Client: My target is a NifU family protein from Actinomycetes: MQQAVAKAVEKALDNVRPALAADGFDLRIGSIEPDNSVRVVLEAKPDACMECLVPDEILVAILDKAIRDQDPGVGQVHVDKVGF

The starting design is an 82-residue minibinder: MLELIRRLIRALEKAMRRSNSRFMEEVYKYLKEIERKLERNGRLSRKDRFQLSRVVRAVYQMMGPSDPEIRDLVLRLMRELQ

How does it sit?

Consultant: The structures and binding outcomes here are all computed predictions, not measurements. Binder helices 2 and 3 cover a largely hydrophobic patch that includes target Val54, Pro55, Ile58, Ala61 and Ile62. Binder Arg22 and Arg54 form salt bridges with target Asp64 and Asp23, respectively.

Client: The first round changes the binder by Arg22Leu+Ala58Phe. Arg22 touches target Ala61 besides Asp64, while Ala58 grazes target Ile62. Tell me if this compromises binding.

Consultant: It doesn't; predicted binding strengthens, making this the current lead. Leu22 loses the salt bridge but touches both partners, and Phe58 reaches target Val16, Ala19, Val54 and Ile62. Filling that hydrophobic pocket plausibly helps, though the substitutions' contributions aren't separated.

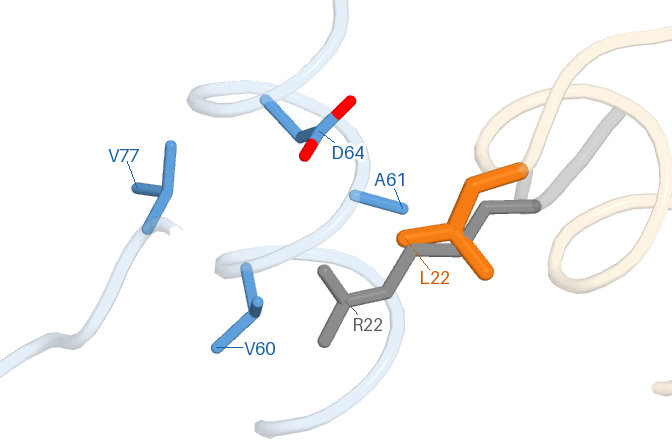
Arg22Leu near target Ala61 and Asp64, with the old side chain gray, the new one orange and target residues blue. Throughout, dashed lines are the polar contacts of just the one model drawn; only those that persist from model to model count as bonds in the text.

Client: Binder Gln51 rests on target Pro55, and Phe58 occupies that pocket. Is it true that Gln51Ser+Phe58Leu would leave binding unaffected?

Consultant: No, predicted binding would drop sharply. Ser51 only brushes the target, and Leu58 keeps just target Val54 and Ile62. Both smaller side chains probably leave surface uncovered.

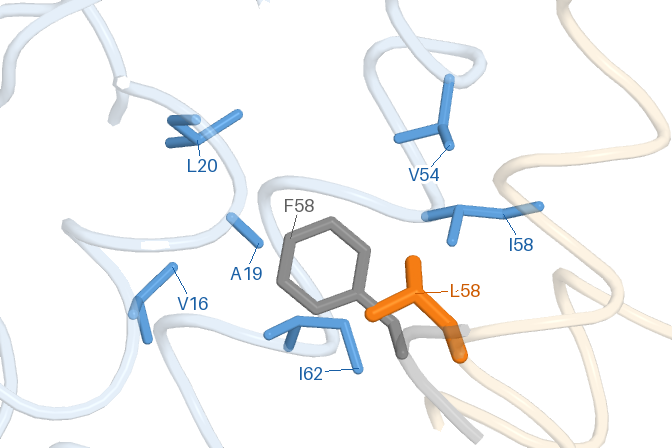
Phe58Leu among target Val16, Ala19, Val54 and Ile62.

Client: Binder Asn20 lies in a loop, without lasting target contact. What's the binding verdict on Asn20Pro?

Consultant: Favorable: stronger predicted binding, so it joins the current lead. Pro20 makes no lasting contact either, so contacts don't explain the gain. Proline may stiffen the loop before helix 2.

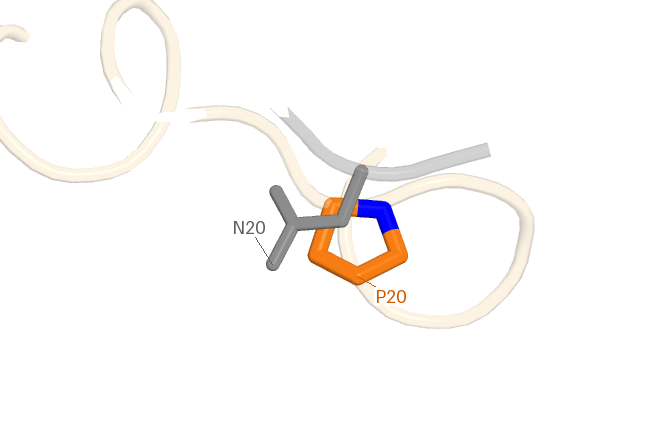
Asn20Pro, with no target residue close enough to draw.

Client: Binder Arg54 pairs with target Asp23 and touches Cys52; Phe58 fills the pocket. Explain briefly how Arg54Asp+Phe58His changes binding.

Consultant: It severely erodes modelled binding. Asp54 puts negative charge beside target Asp23, and His58 retains only target Ile62. Binder Arg57 picks up the salt bridge, but Gln61 loses its hydrogen bond to target Asn15. Repulsion and poorer packing may both contribute.

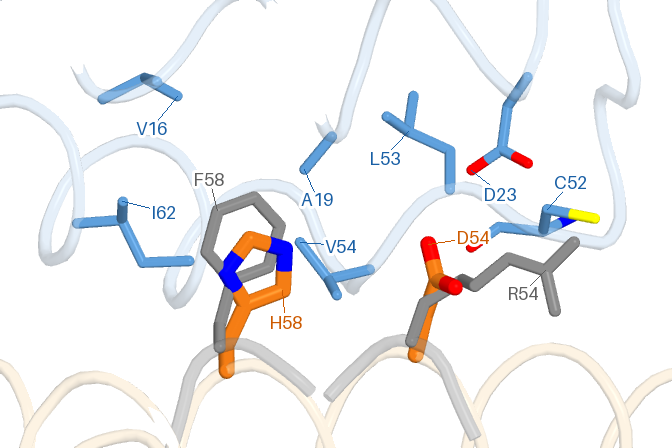
Arg54Asp+Phe58His near target Asp23, Cys52 and Ile62.

Client: Binder Leu22 touches target Ala61 and Asp64, and Phe23 touches target Ala61 and Ile62. How does Leu22Phe+Phe23His affect the thermodynamic favorability of binding?

Consultant: It goes far down in the prediction, leaving no reliable bound arrangement. Polar histidine may suit that hydrophobic spot poorly, or the new phenylalanine may crowd it.

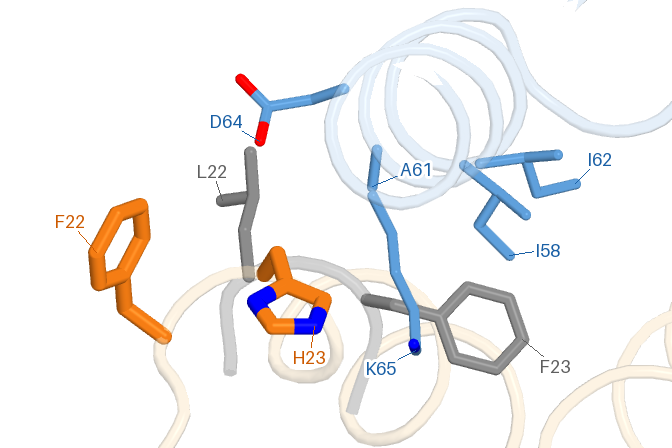
Leu22Phe+Phe23His laid onto the earlier pose, near target Ala61, Ile62 and Asp64.

Client: Binder Phe23 still meets target Ala61 and Ile62, and Phe50 meets target Glu51. Tell me if Phe23Leu+Phe50Met compromises binding.

Consultant: It doesn't; computed binding improves, and both substitutions enter the current lead. Leu23 keeps the same partners, while Met50 skims target Cys49, Glu51 and Cys52. These contacts don't reveal which substitution helps, or why.

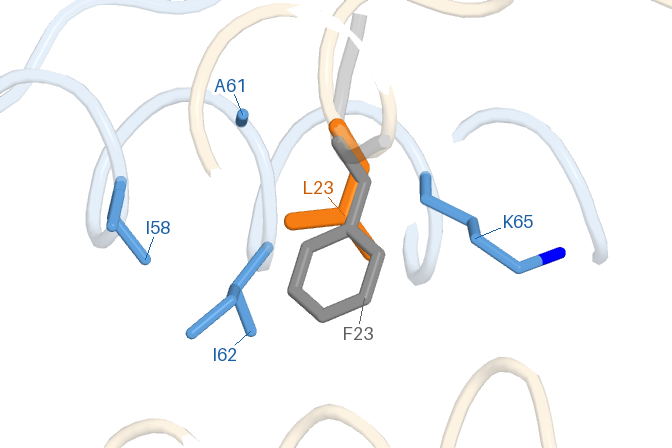
Phe23Leu beside target Ala61 and Ile62.

Client: Binder Leu22 lies against target Ala61 and Asp64, and Lys47 against target Glu51. Would Leu22Pro+Lys47Arg leave binding unaffected?

Consultant: Yes, essentially unaffected in the prediction, so the current lead stays. Pro22 just grazes target Ala61, and Arg47 preserves both the positive charge and the contact. Leucine's packing seems dispensable here.

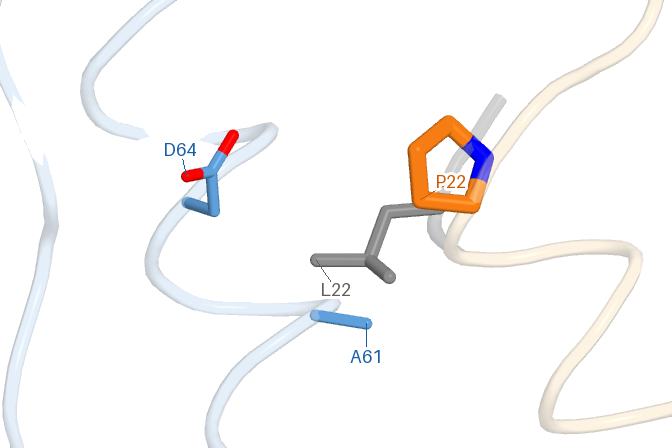
Leu22Pro beside target Ala61 and Asp64.

Client: Binder Phe58 now contacts target Val16, Ala19, Leu20, Val54 and Ile62, while Gln61 hydrogen-bonds to target Asn15's backbone. What's the verdict on Phe58Ile+Gln61Ala?

Consultant: Unfavorable: much weaker predicted binding. Ile58 reaches only target Ile62, and Ala61 has no steady partner. Isoleucine is hydrophobic but probably too short to span the pocket, although this round also removes the hydrogen bond.

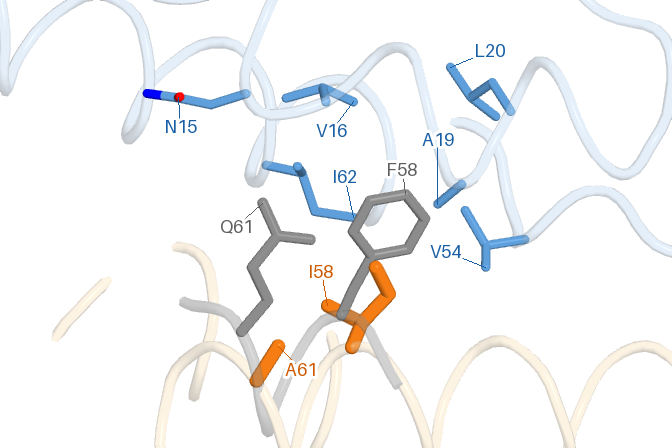
Phe58Ile+Gln61Ala near target Asn15, Val16, Ala19 and Ile62.

Client: Binder Tyr30, in helix 2, covers target Pro55 and Ile58. How does Tyr30Ile change binding?

Consultant: It greatly erodes expected binding, and the binder can't be placed with confidence. A flat aromatic ring stacks well against proline, which branched isoleucine probably cannot mimic.

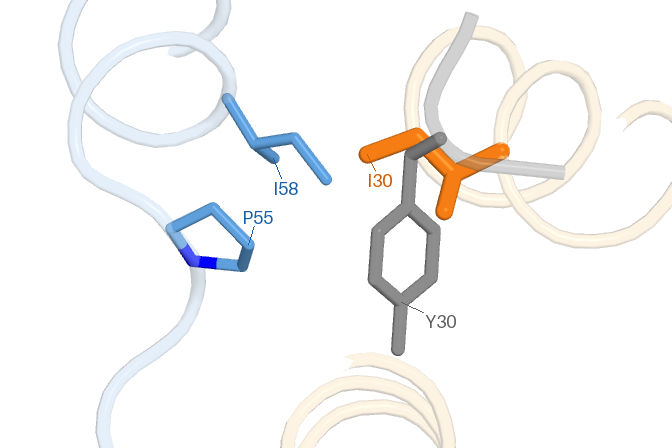
Tyr30Ile beside target Pro55 and Ile58.

Client: Binder Val55 sits on target Val54 and Ile58, and Met62 on target Ile62, Lys65 and Ala66. What does Val55Tyr+Met62Asp do to the favorability of binding?

Consultant: Computed favorability falls steeply, with no dependable complex. Tyrosine may overfill valine's space, and aspartate would bring charge onto largely nonpolar surface. Either could be responsible.

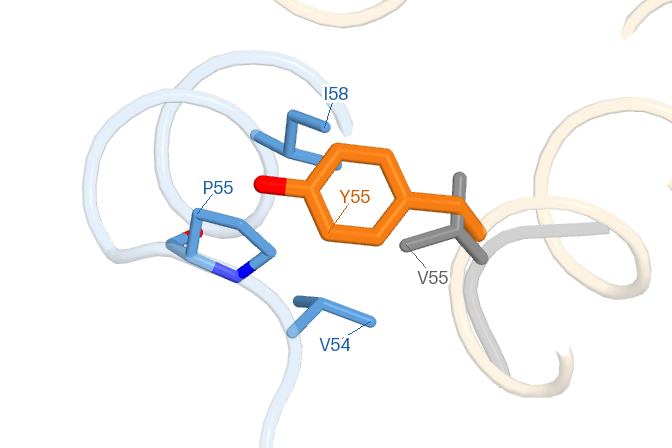
Val55Tyr laid onto the earlier pose, near target Val54, Pro55 and Ile58.

Client: Binder Phe58 spans the pocket, whereas Leu75, in helix 4, has no regular target contact. Tell me if Phe58Pro+Leu75Glu compromises binding.

Consultant: Yes, predicted binding is compromised. Pro58 touches only target Ile62, and Glu75 gains no partner. Proline likely leaves the pocket underfilled and may distort helix 3, though Glu75 could also affect the fold.

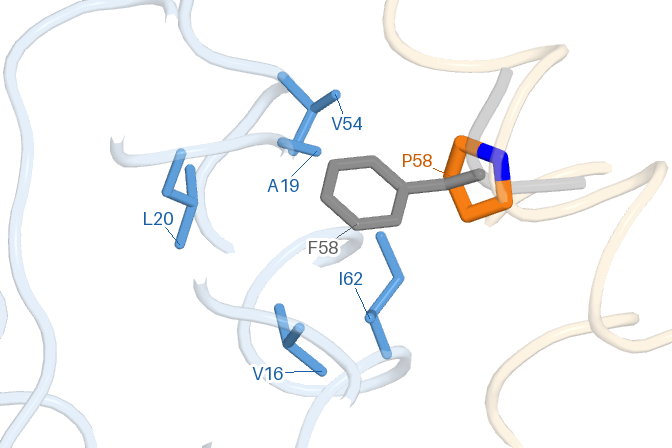
Phe58Pro among target Val16, Ala19, Leu20, Val54 and Ile62.

Client: Binder Glu26 lies along target Glu57, Ile58 and Ala61, and Val27 brushes target Ile58. Is it true that Glu26Trp+Val27Glu would leave binding unaffected?

Consultant: No, modelled binding would drop heavily, with no trustworthy placement. Charge beside target Ile58 or tryptophan's bulk might keep helix 2 from seating.

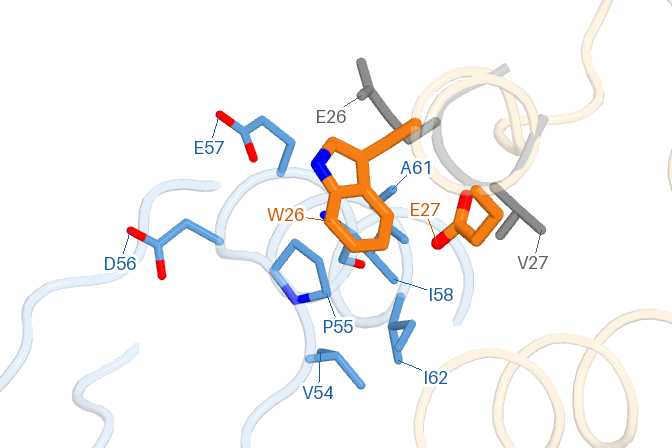
Glu26Trp+Val27Glu laid onto the earlier pose, near target Glu57, Ile58 and Ala61.

Client: Binder Leu23 nestles against target Ala61 and Ile62. What's the binding verdict on Leu23Glu?

Consultant: Unfavorable: far weaker predicted binding. Glu23 touches target Lys65 instead, and binder Phe58 loses target Val16 and Ala19. The carboxylate presumably resists burial, loosening the surrounding interface.

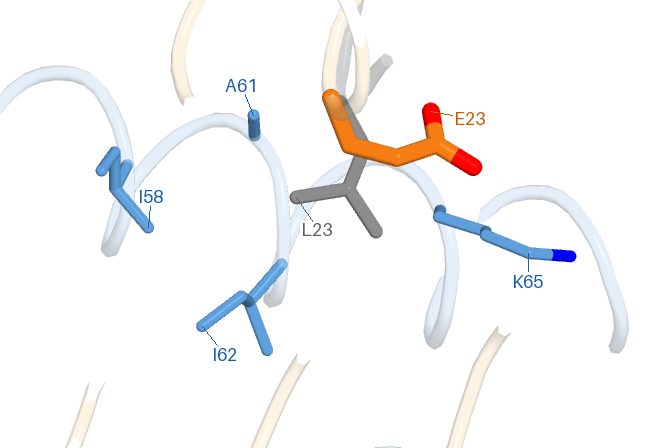
Leu23Glu near target Ala61, Ile62 and Lys65.

Client: Back to binder Leu22, on target Ala61 and Asp64. Explain briefly how Leu22Ala changes binding.

Consultant: It leaves computed binding about as is, and isn't kept. Ala22 makes only glancing contact with target Ala61, again suggesting that this position needs little bulk.

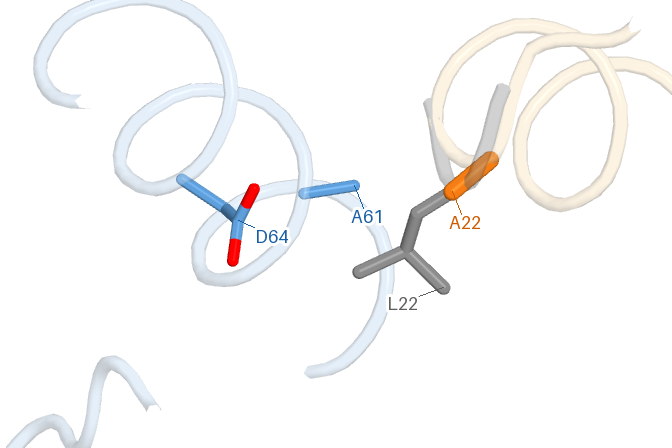
Leu22Ala beside target Ala61 and Asp64.

Client: Binder Gln51 touches target Pro55 and hydrogen-bonds to target Leu53's backbone, as Gln61 does to target Asn15's. How does Gln51Val+Gln61Gly affect thermodynamic favorability?

Consultant: It is predicted to be essentially unaffected, so the current lead stands. Both hydrogen bonds disappear, though Val51 still rests on target Pro55. Those bonds may offer little over bonding to water.

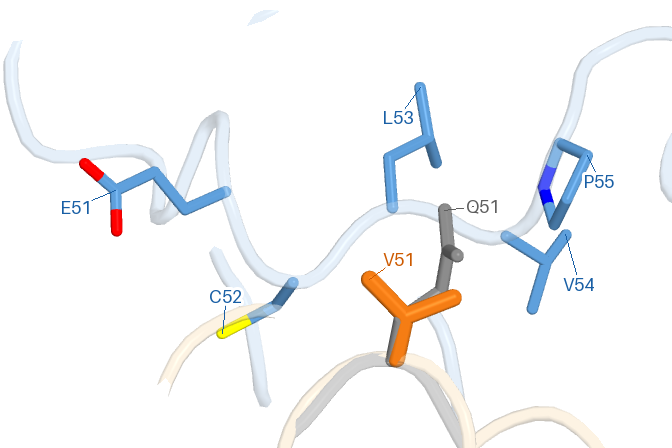
Gln51Val near target Leu53 and Pro55.

Client: Binder Glu26 still borders target Glu57, Ile58 and Ala61. Tell me if Glu26Leu compromises binding.

Consultant: No, predicted binding is intact, though the substitution isn't carried forward. Leu26 keeps only target Glu57, and binder Leu22 and Val55 lose some packing. Removing a negative charge near target Glu57 might offset those losses.

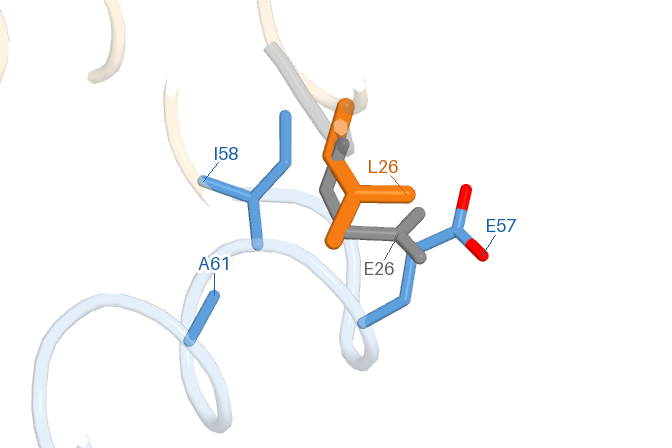
Glu26Leu near target Glu57, Ile58 and Ala61.

Client: Which design is best overall?

Consultant: The one carrying Asn20Pro+Arg22Leu+Phe23Leu+Phe50Met+Ala58Phe, with a confidently modelled interface and far better predicted binding than the start: MLELIRRLIRALEKAMRRSPSLLMEEVYKYLKEIERKLERNGRLSRKDRMQLSRVVRFVYQMMGPSDPEIRDLVLRLMRELQ

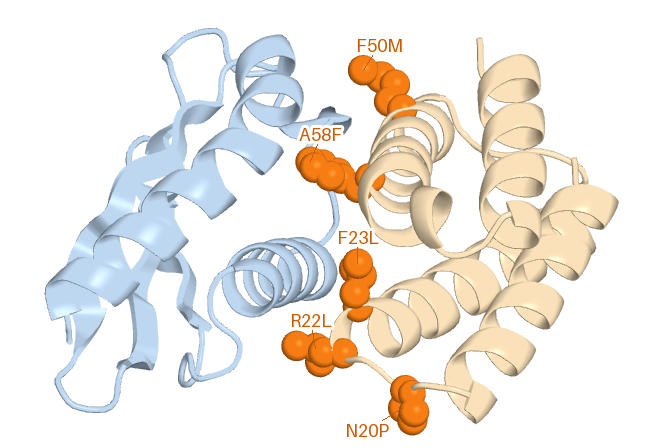
The final complex, with the target pale blue, the binder pale orange and side chains that differ from the start as orange spheres.

Client: So what does this target want from a binder?

Consultant: The predictions favor well-fitted hydrophobic packing from helices 2 and 3. Single substitutions support a nonpolar residue at binder position 23, against target Ala61 and Ile62, an aromatic ring at 30 over target Pro55, and proline in the loop at 20.

Paired substitutions, which are less conclusive, favor phenylalanine at binder position 58, where leucine, isoleucine, histidine and proline all reach less of the pocket. They also support keeping the binder's compact Val55, nonpolar Met62 and positive Arg54, the last facing target Asp23.

Binder positions 22, 26, 51 and 61 tolerate some variation. Avoid putting charge into the hydrophobic patch, placing an acid beside target Asp23, or giving up the rings of binder Tyr30 and Phe58.